The binder covered a patch on a TnsA-like heteromeric transposase endonuclease subunit from Actinomycetes, where exposed strands and neighbouring loops offered two phenylalanines amid many charged side chains. The structures here were computed, and every verdict on binding is a prediction drawn from a modelled interface, not a measurement.

Target sequence, possibly one domain of the protein: MGDAVVALDRVPADDFGFTLSLRDAAGGDRFVRLRQCGHLTLEQAAPVRTFRWSRGLGHFPGWWSVTTGHHVGYESWLERDHVRALDFDRDVVGIASQPFWLHWSDGRRKRRHTPDYFARLTDGSGAVIDVRADDAIEPKDAEAFAVTAQACEQVGWRYRRVGVLDPVLAENVRTE

Starting binder, 75 residues: DIDALMALFGQLSDEQEDILLTIYMLYRYNGPGNPSPFGDKDDDKDDDDDKDKDKEKDRARIAELIARLMALLAQ

Predicted starting complex, target first:
């Protein structure tokens, strides 16, 4: 029922299924088939987009992550709350912001979406997180989120679209 | 032929496969109406002027990747 906005005929009919493009730590810019990405350390991928605030005169601070031992970027206070929550999650052992473009076709054009975070889990699997407040989701965003969820299902990754944190949880991550 | 390309992938190292796939996808994205997969870093929407510049960069990237793949295969 929650997936009624995703038309199954919008799943890519691409020759190789879903593909990712990314900047990995070792190999530079590349494509990889989603089903064949196990040789990559996606949690160490460089962001594929320039952070909007870093292009202007203002500087948006990164979150220093105990999990990764370096700063992880964010573009809003909502994203900061969620990257902090990932950093406190005992199942998360790596975090990359804007880790890749997911590519698909909607039958007319090539489409792409970059999730806000990829988290490597203790069992070796992944979690993909899109951060968007419930009241800020436009139809094309919902489409991209649904396609991303479908792609994650194919490879056993968790997918979450997260919004405003519960007030109690938000207070805990902000005071830590 | 996609089946033949997939069989070739099975014979390549992961790095060689990634390079070949990257060449193929850049070639496919060079068609009209397709955004460059690496070009526009502002968002996930198309921009007509950026498409043309990005497509020229993508073609140069293809030539570079072919040279890299041939060097790896010569080893």
């Amino acid at each position: 029922m929650g997936d009624a906005v995703v038309a199954l005929d919008r799943v890519p009919a691409d020759d190789f299924g879903f593909t990712l493009s990314l900047r990995d730590a070792a190999g530079g810019d590349r494509f990889v088939r989603l089903r064949q990405c196990g040789h990559l350390t996606l949690e160490q991928a460089a962001p594929v987009r320039t952070f909007r605030w870093s292009r202007g005169l203002g500087h948006f601070p990164g979150w220093w992550s105990v999990t990764t031992g370096h700063h992880v970027g964010y573009e809003s206070w909502l994203e900061r709350d969620h990257v902090r929550a990932l950093d406190f999650d005992r199942d998360v052992v790596g975090i990359a912001s804007q880790p890749f473009w997911l590519h698909w076709s909607d039958g007319r054009r090539k489409r792409r979406h970059t999730p806000d975070y990829f988290a490597r889990l203790t069992d070796g699997s992944g979690a993909v997180i899109d951060v968007r407040a419930d009241d800020a989701i436009e139809p094309k965003d919902a489409e991209a989120f649904a396609v991303t969820a479908q792609a994650c299902e194919q490879v056993g990754w968790r997918y979450r679209r997260v919004g405003v944190l519960d007030p109690v949880l938000a207070e805990n991550v902000r005071t830590e | 032929d996609i089946d033949a390309l997939m069989a070739l992938f099975g014979q390549l190292s992961d790095e060689q496969e990634d390079i070949l796939l990257t060449i193929y996808m850049l070639y496919r994205y060079n068609g009209p109406g397709n955004p460059s997969p690496f070009g526009d870093k502002d968002d996930d929407k198309d921009d007509d002027d950026d498409k043309d510049k990005d497509k020229e960069k993508d073609r140069a990237r293809i030539a570079e990747l072919i040279a890299r793949l041939m060097a790896l295969l010569a080893q």

The binder's first two helices lay against target F16 and F31, and the loop after them ran toward target R112. Each mutant was made from the baseline, the best design so far, and compared with it. Swaps always refer to the binder.

M25K+D40P+R68E made predicted binding much weaker. M25, in helix 2, had rested on target F16 and F31, whereas loop residue D40 only grazed target R112 and R68 in helix 3 had no lasting contact. The mutant could not be placed reliably, so its new contacts were unknown. A charge between two aromatic rings was a plausible cost, though the three swaps could not be separated.

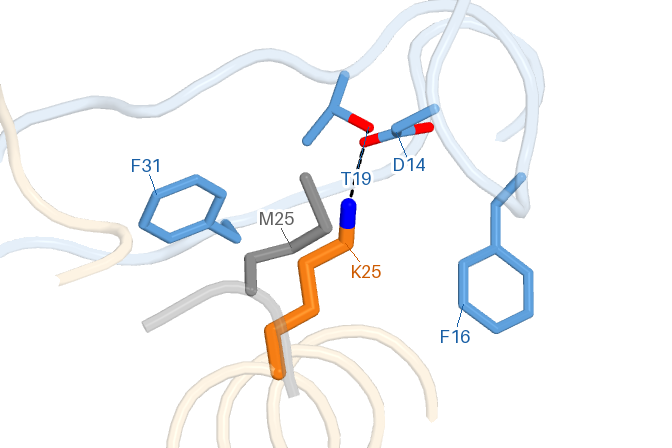
M25K near target D14, F16, T19 and F31, with the old side chain gray, the new one orange and target residues blue. In every panel, a dashed line is a polar contact in that particular model; the text counts only contacts that most of the models share.

With L21I+M25F+Y29Q, the modelled interface deteriorated sharply. All three sat in helix 2: L21 had touched target F16, F31, V32 and R33, M25 had lain beside it, and Y29 had hydrogen-bonded to target H103 while leaning on target K110. No dependable pose emerged. Both replacements in the core were still hydrophobic, which suggested that shape might matter too.

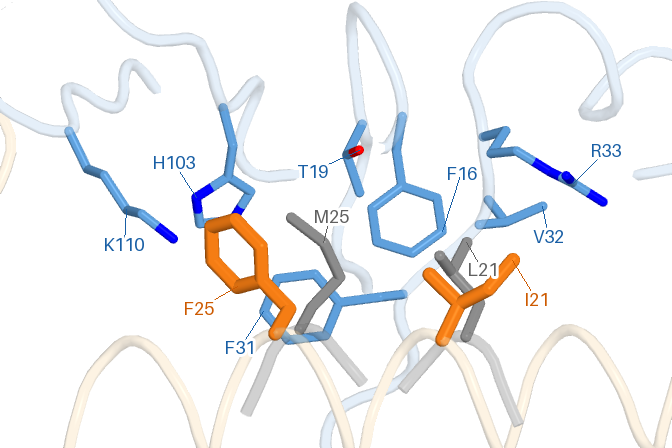
L21I and M25F beside target F16, F31, V32 and R33.

F9Y+D40P gave a predicted loss. F9, in helix 1, had packed against target F16 and R33. Tyrosine keeps the ring but adds a hydroxyl that needs room and a polar partner. With the mutant's position uncertain, that cost could not be distinguished from any effect of the loop proline.

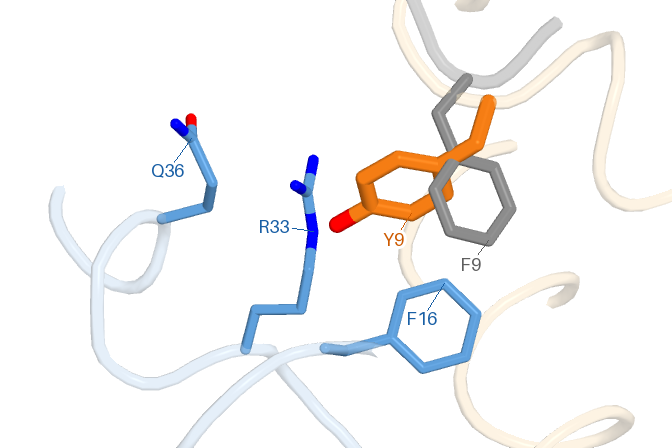
F9Y, laid onto the earlier design's pose, near target F16, R33 and Q36.

F38L+D46V was computed to be unfavorable. From the loop, F38 had covered target S21, D29, R30 and F31, while D46 had no persistent partner. Leucine offers less surface than a ring, and valine removes a loop charge. Either might have mattered, and the model settled on no clear arrangement.

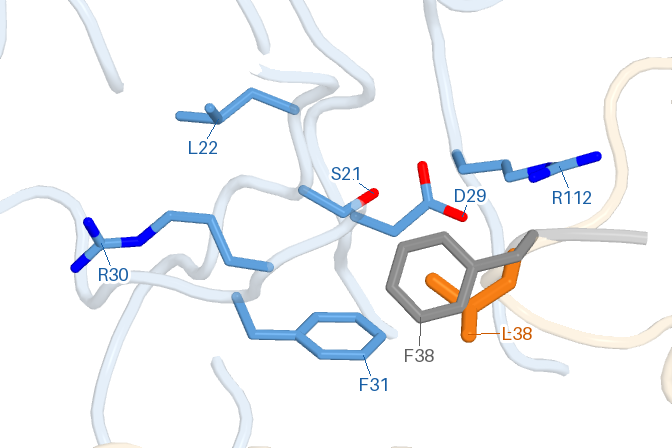
F38L beside target S21, D29, R30 and F31.

A large predicted loss followed E15K+T22G+R61Q. T22, in helix 2, had packed on target R30 and F31 and hydrogen-bonded to the latter's backbone. R61 had reached from helix 3 to the backbone of target D29, and E15 had no regular contact. The new pose was unresolved, but glycine cannot supply threonine's hydroxyl and tends to loosen helices, while glutamine has less reach than arginine.

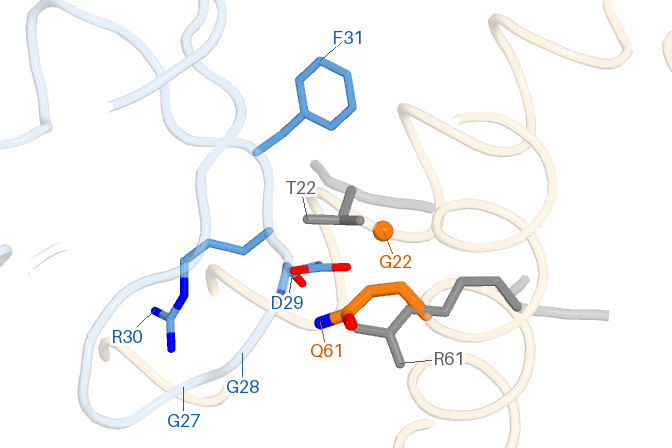
R61Q and T22G, laid onto the earlier design's pose, near target D29, R30 and F31.

Predicted binding was weaker for E17M+L21I, which also lacked a trustworthy pose. E17, in helix 2, had formed a salt bridge with target R33 that neutral methionine cannot make. Isoleucine branches closer to the backbone than leucine and may have fitted the hydrophobic centre less well.

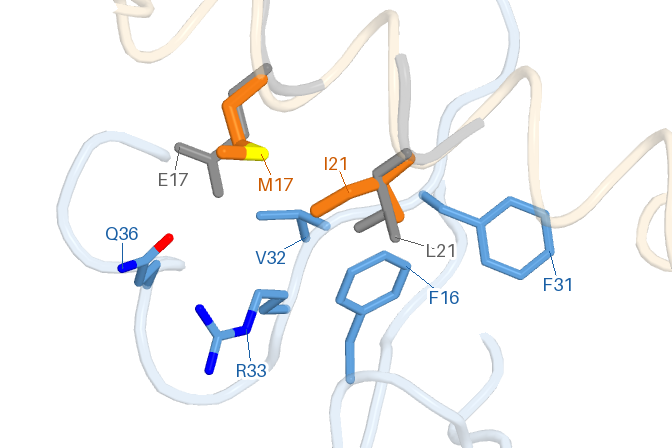
L21I and E17M near target F16, F31, V32 and R33.

The modelled interface deteriorated with D18V+F38H. D18, in helix 2, had made a salt bridge with target R30 and a hydrogen bond to target H39. Valine's side chain can do neither, and histidine put a more polar ring where F38 had covered target F31. These were only possible causes, since the mutant's placement was unclear.

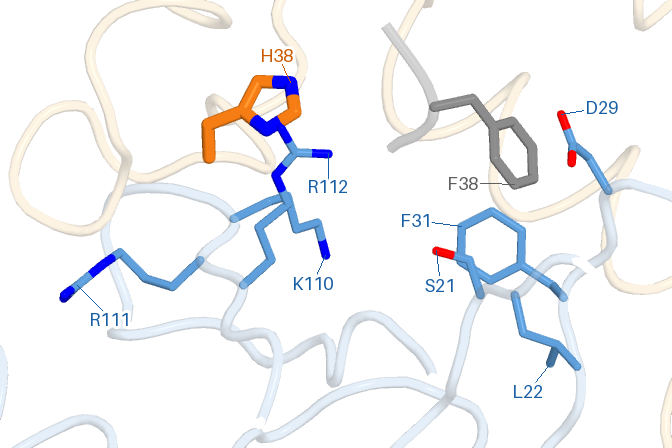
F38H, laid onto the earlier design's pose, near target S21, D29 and F31.

Y24L+N34R brought a predicted loss and no convincing pose. Y24, in helix 2, had served two purposes, with its ring against target F16 and its hydroxyl bonded to target D15. Leucine retains only the hydrophobic character. Loop residue N34 had no stable contact, but arginine there added positive charge to a loop facing a basic surface.

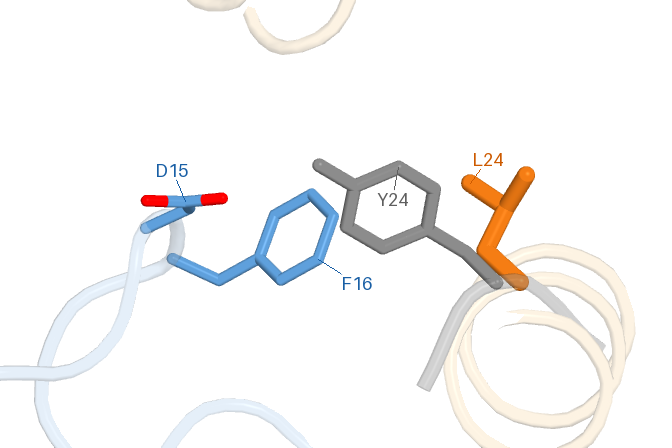
Y24L beside target D15 and F16.

For P35G+P37V+D43F, predicted binding was weaker. In the loop, P37 had lain on target F31 with its backbone hydrogen-bonded to target R112. D43 had only brushed that arginine, and P35 had no consistent partner. Removing two prolines may have freed the loop from a useful shape, though no reliable structure was available to show it.

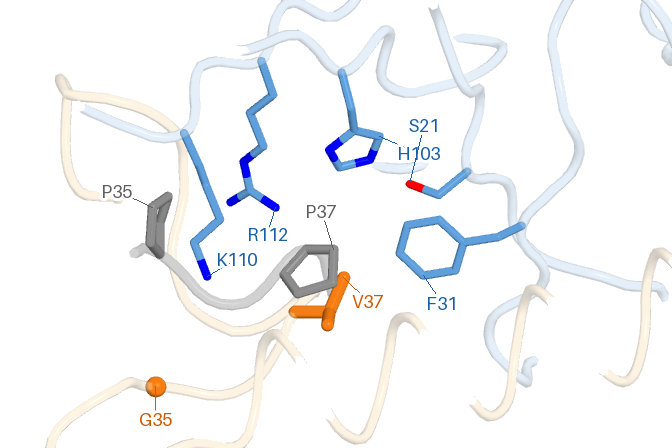
P37V and P35G near target F31, K110 and R112.

R28K+F38P+D43Y was computed to be unfavorable, again without a well-defined pose. R28, in helix 2, had paired with target D15 while sitting near the like charge of target K110. Lysine keeps the charge but has less reach and fewer hydrogen-bond donors. The loop also gave up the F38 ring and an acid near target R112, leaving several candidate causes.

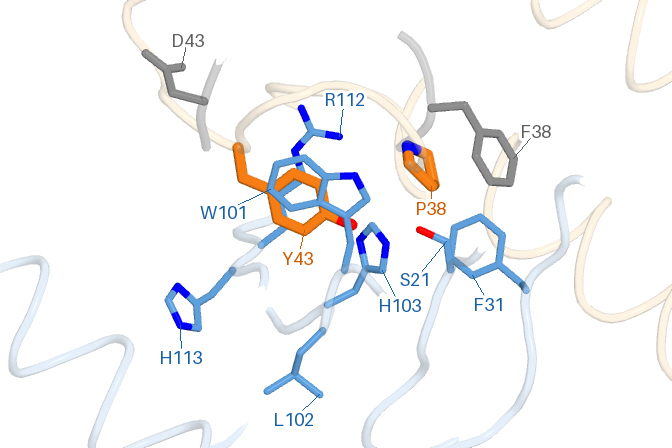
F38P and D43Y, laid onto the earlier design's pose, near target S21, F31 and R112.

M25W+K41S caused a steep predicted loss, and the mutant could not be positioned with confidence. K41, in the loop, had made no sustained contact, so the likelier cause was rigid, bulky tryptophan replacing flexible methionine against target F16 and F31.

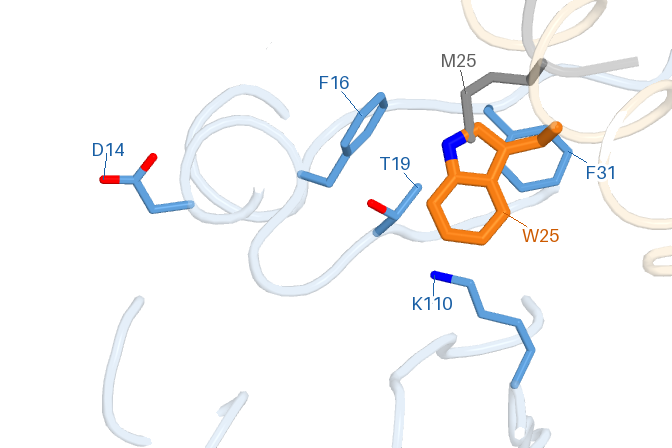
M25W beside target D14, F16, T19 and F31.

D18S+F38L left predicted binding about the same, and the baseline was kept. S18 hydrogen-bonded to the backbone of target F31, replacing the aspartate's links to target R30 and H39. L38 still touched target D29 and F31 but not S21 or R30, and binder M6 lost contact with target R33. The new bond may have offset the lost packing. Neither D18 nor F38 was indispensable in this pairing, so the earlier F38L+D46V loss could not simply be blamed on leucine.

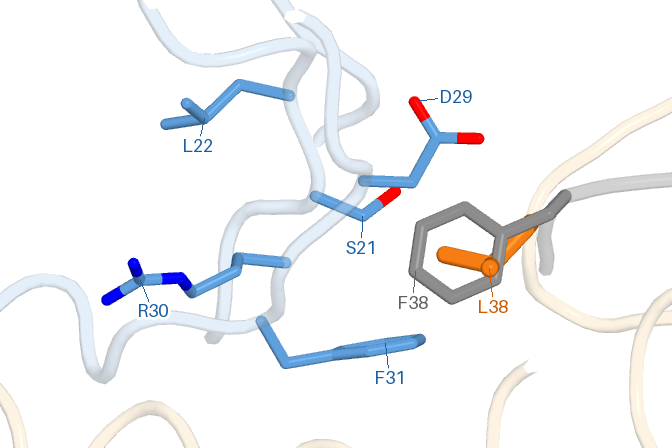
F38L near target S21, L22, D29, R30 and F31.

The modelled interface deteriorated under F9L+Y29R+P35E, and no firm pose was found. Leucine shrank the helix 1 side chain that had met target F16 and R33. Arginine replaced the tyrosine bonded to target H103, possibly bringing a repelling charge next to target K110. The loop also lost a proline's stiffness.

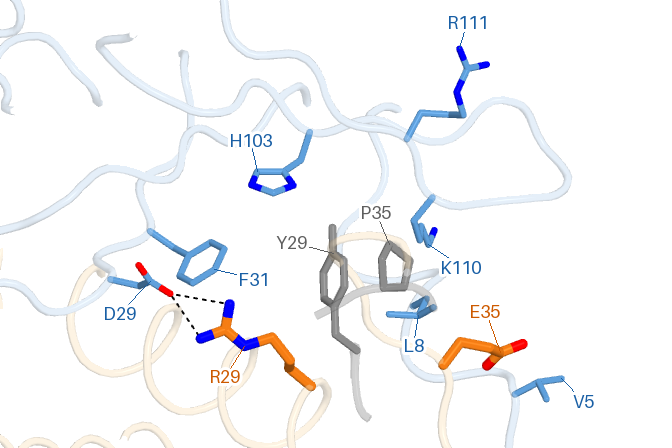
Y29R and P35E near target F31, H103 and K110.

E15I+D18N made predicted binding far weaker. Asparagine resembles aspartate in shape but cannot form its salt bridge with target R30. Serine had been tolerated here alongside F38L, however, so lost charge was an incomplete explanation. E15 had no lasting target contact, and with the new pose uncertain, the contacts did not account for so large a drop.

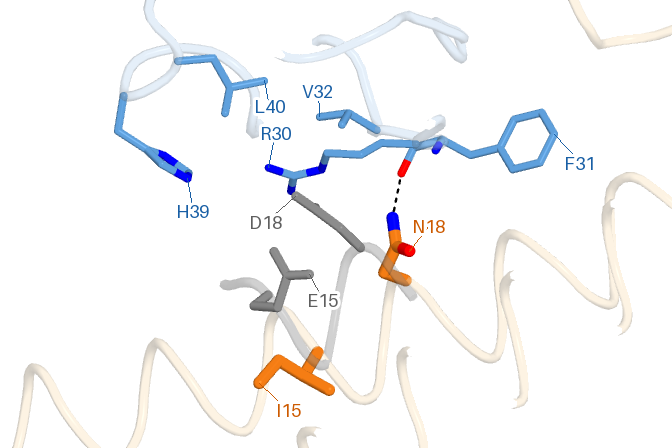
D18N and E15I near target R30, F31, V32 and H39.

G39S+D40P+R68E produced a predicted gain and became the baseline. G39 had no regular partner, but the backbone of S39 hydrogen-bonded to target R112. Where D40 had grazed that arginine, P40 made a backbone-to-backbone hydrogen bond with target T50. E68 had no steady contact, and binder D18 stopped packing on target R30. Serine and proline both restrict the backbone more than the residues they replaced, so they may have held the loop in a suitable shape. D40P and R68E had both appeared in losing mutants, a reminder that a swap cannot be judged from its companions' shared outcome.

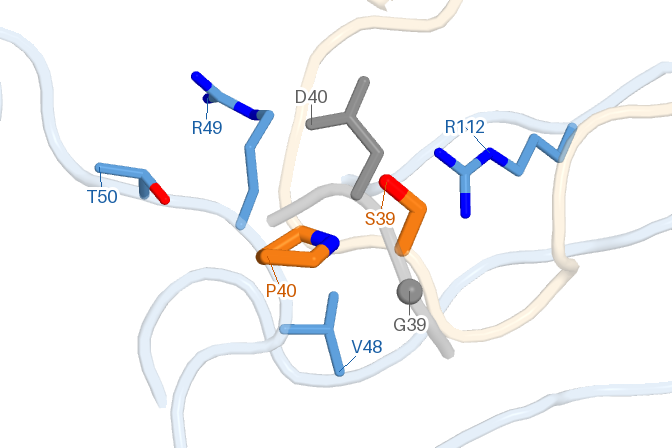
D40P and G39S, with the old binder laid onto the new pose, near target R49, T50 and R112.

On this baseline, M25K+D47T was computed to be strongly unfavorable. M25 had been packing on target F31, while loop residue D47 had no persistent contact. The mutant gave no reliable pose, and the lysine it shared with an earlier large loss was the leading suspect.

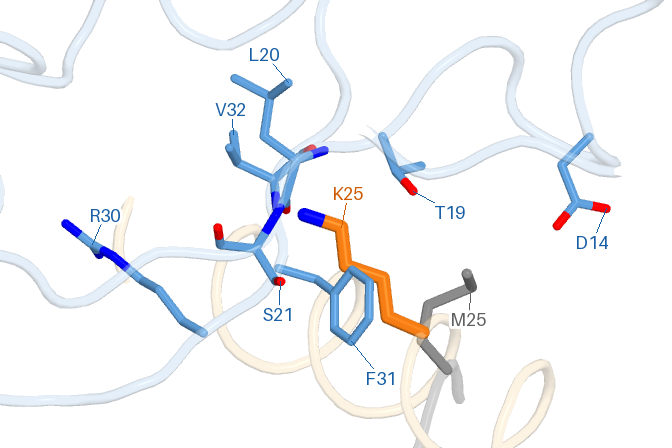
M25K, laid onto the earlier design's pose, near target D14, T19 and F31.

With P32E+A60K, predicted binding was much stronger, and both swaps joined the baseline. P32, at the end of helix 2, had no steady contact, and E32 only grazed target K110. Position 60, in helix 3, had no stable partner before or after. Elsewhere, binder N34 came to rest on target K110 and binder D42 formed a salt bridge with target R49. Replacing the proline may have let the loop settle differently, with glutamate suiting the basic surroundings, but direct contacts explained little of the gain and neither swap was tested alone.

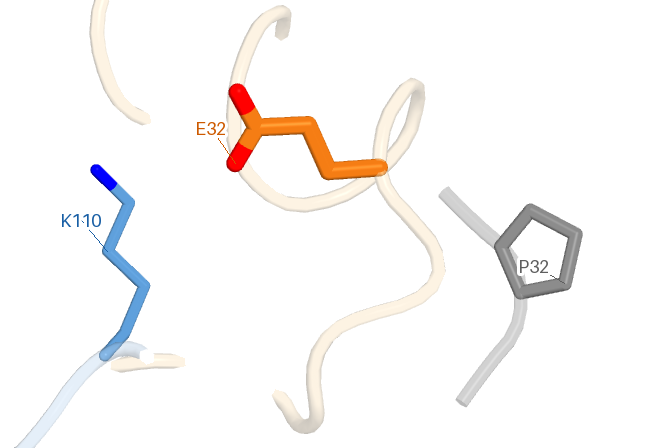
P32E, with the old binder laid onto the new pose, beside target K110.

M25K+D47T, applied to the updated baseline, gave a large predicted loss. M25 had packed on target F16 and F31. In the new model, K25 formed a salt bridge with target D14 and touched target T19 and F31, but no longer met F16. T47, like D47, had no lasting partner. Binder P37 gained a backbone hydrogen bond to target S21, while binder R28 lost its salt bridge with target D14 and binder R61 its packing on target G28. Lysine apparently gave up hydrophobic contact only to take over an acid that already had a partner.

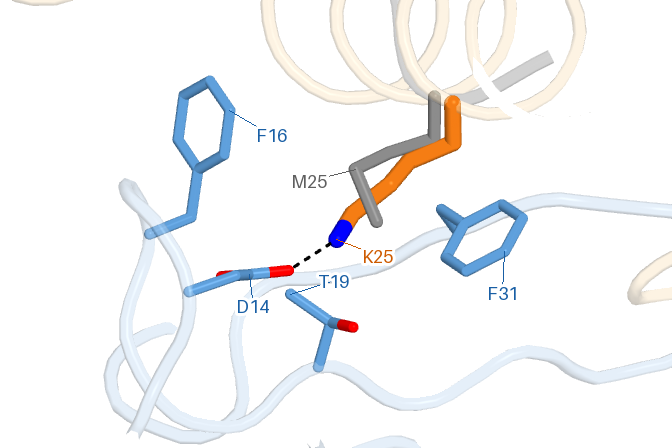
M25K beside target D14, F16, T19 and F31.

The best design overall carried P32E+G39S+D40P+A60K+R68E. Its modelled interface was confident and much improved over the start.

Final sequence: DIDALMALFGQLSDEQEDILLTIYMLYRYNGEGNPSPFSPKDDDKDDDDDKDKDKEKDRKRIAELIAELMALLAQ

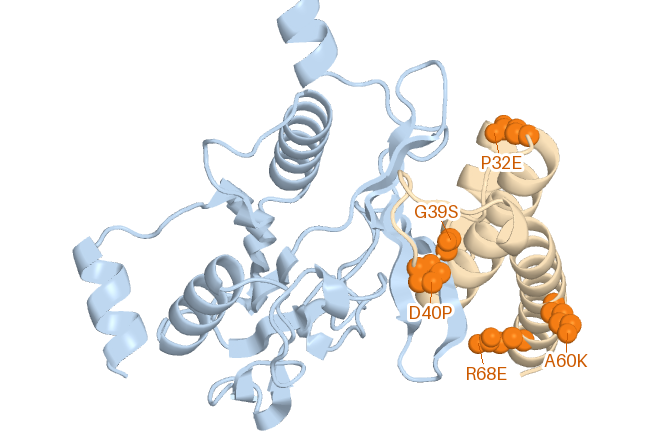
The whole final complex, with the target pale blue, the binder pale orange and side chains that differ from the start as orange spheres.

The predictions favored a closely fitted hydrophobic centre over target F16 and F31, supplied by binder F9, L21, M25, Y24, P37 and F38. Position 25 appeared to need a flexible, uncharged side chain, since every mutant with lysine, phenylalanine or tryptophan there suffered a large predicted loss. Position 21 fared better as leucine than isoleucine, while position 38 accepted leucine in one combination.

Around that centre, the models favored matched polar partners: binder T22 with the backbone of target F31, E17 with target R33, Y24 and R28 with target D15, Y29 with target H103, and R61 with the backbone of target D29. In the best design, the loop used backbone hydrogen bonds from S39 and K41 to target R112 and from P40 to target T50. Binder acids also met the target's arginines, D42 pairing with R49 and R52, D43 with R112, and E68 with R30.

Because swaps always came in groups, these preferences remained inferences. Taken together, the predictions favored keeping charge and extra bulk out of the centre, preserving its hydrogen-bonding rim, and offering the target's basic edge an acidic loop with a well-placed backbone.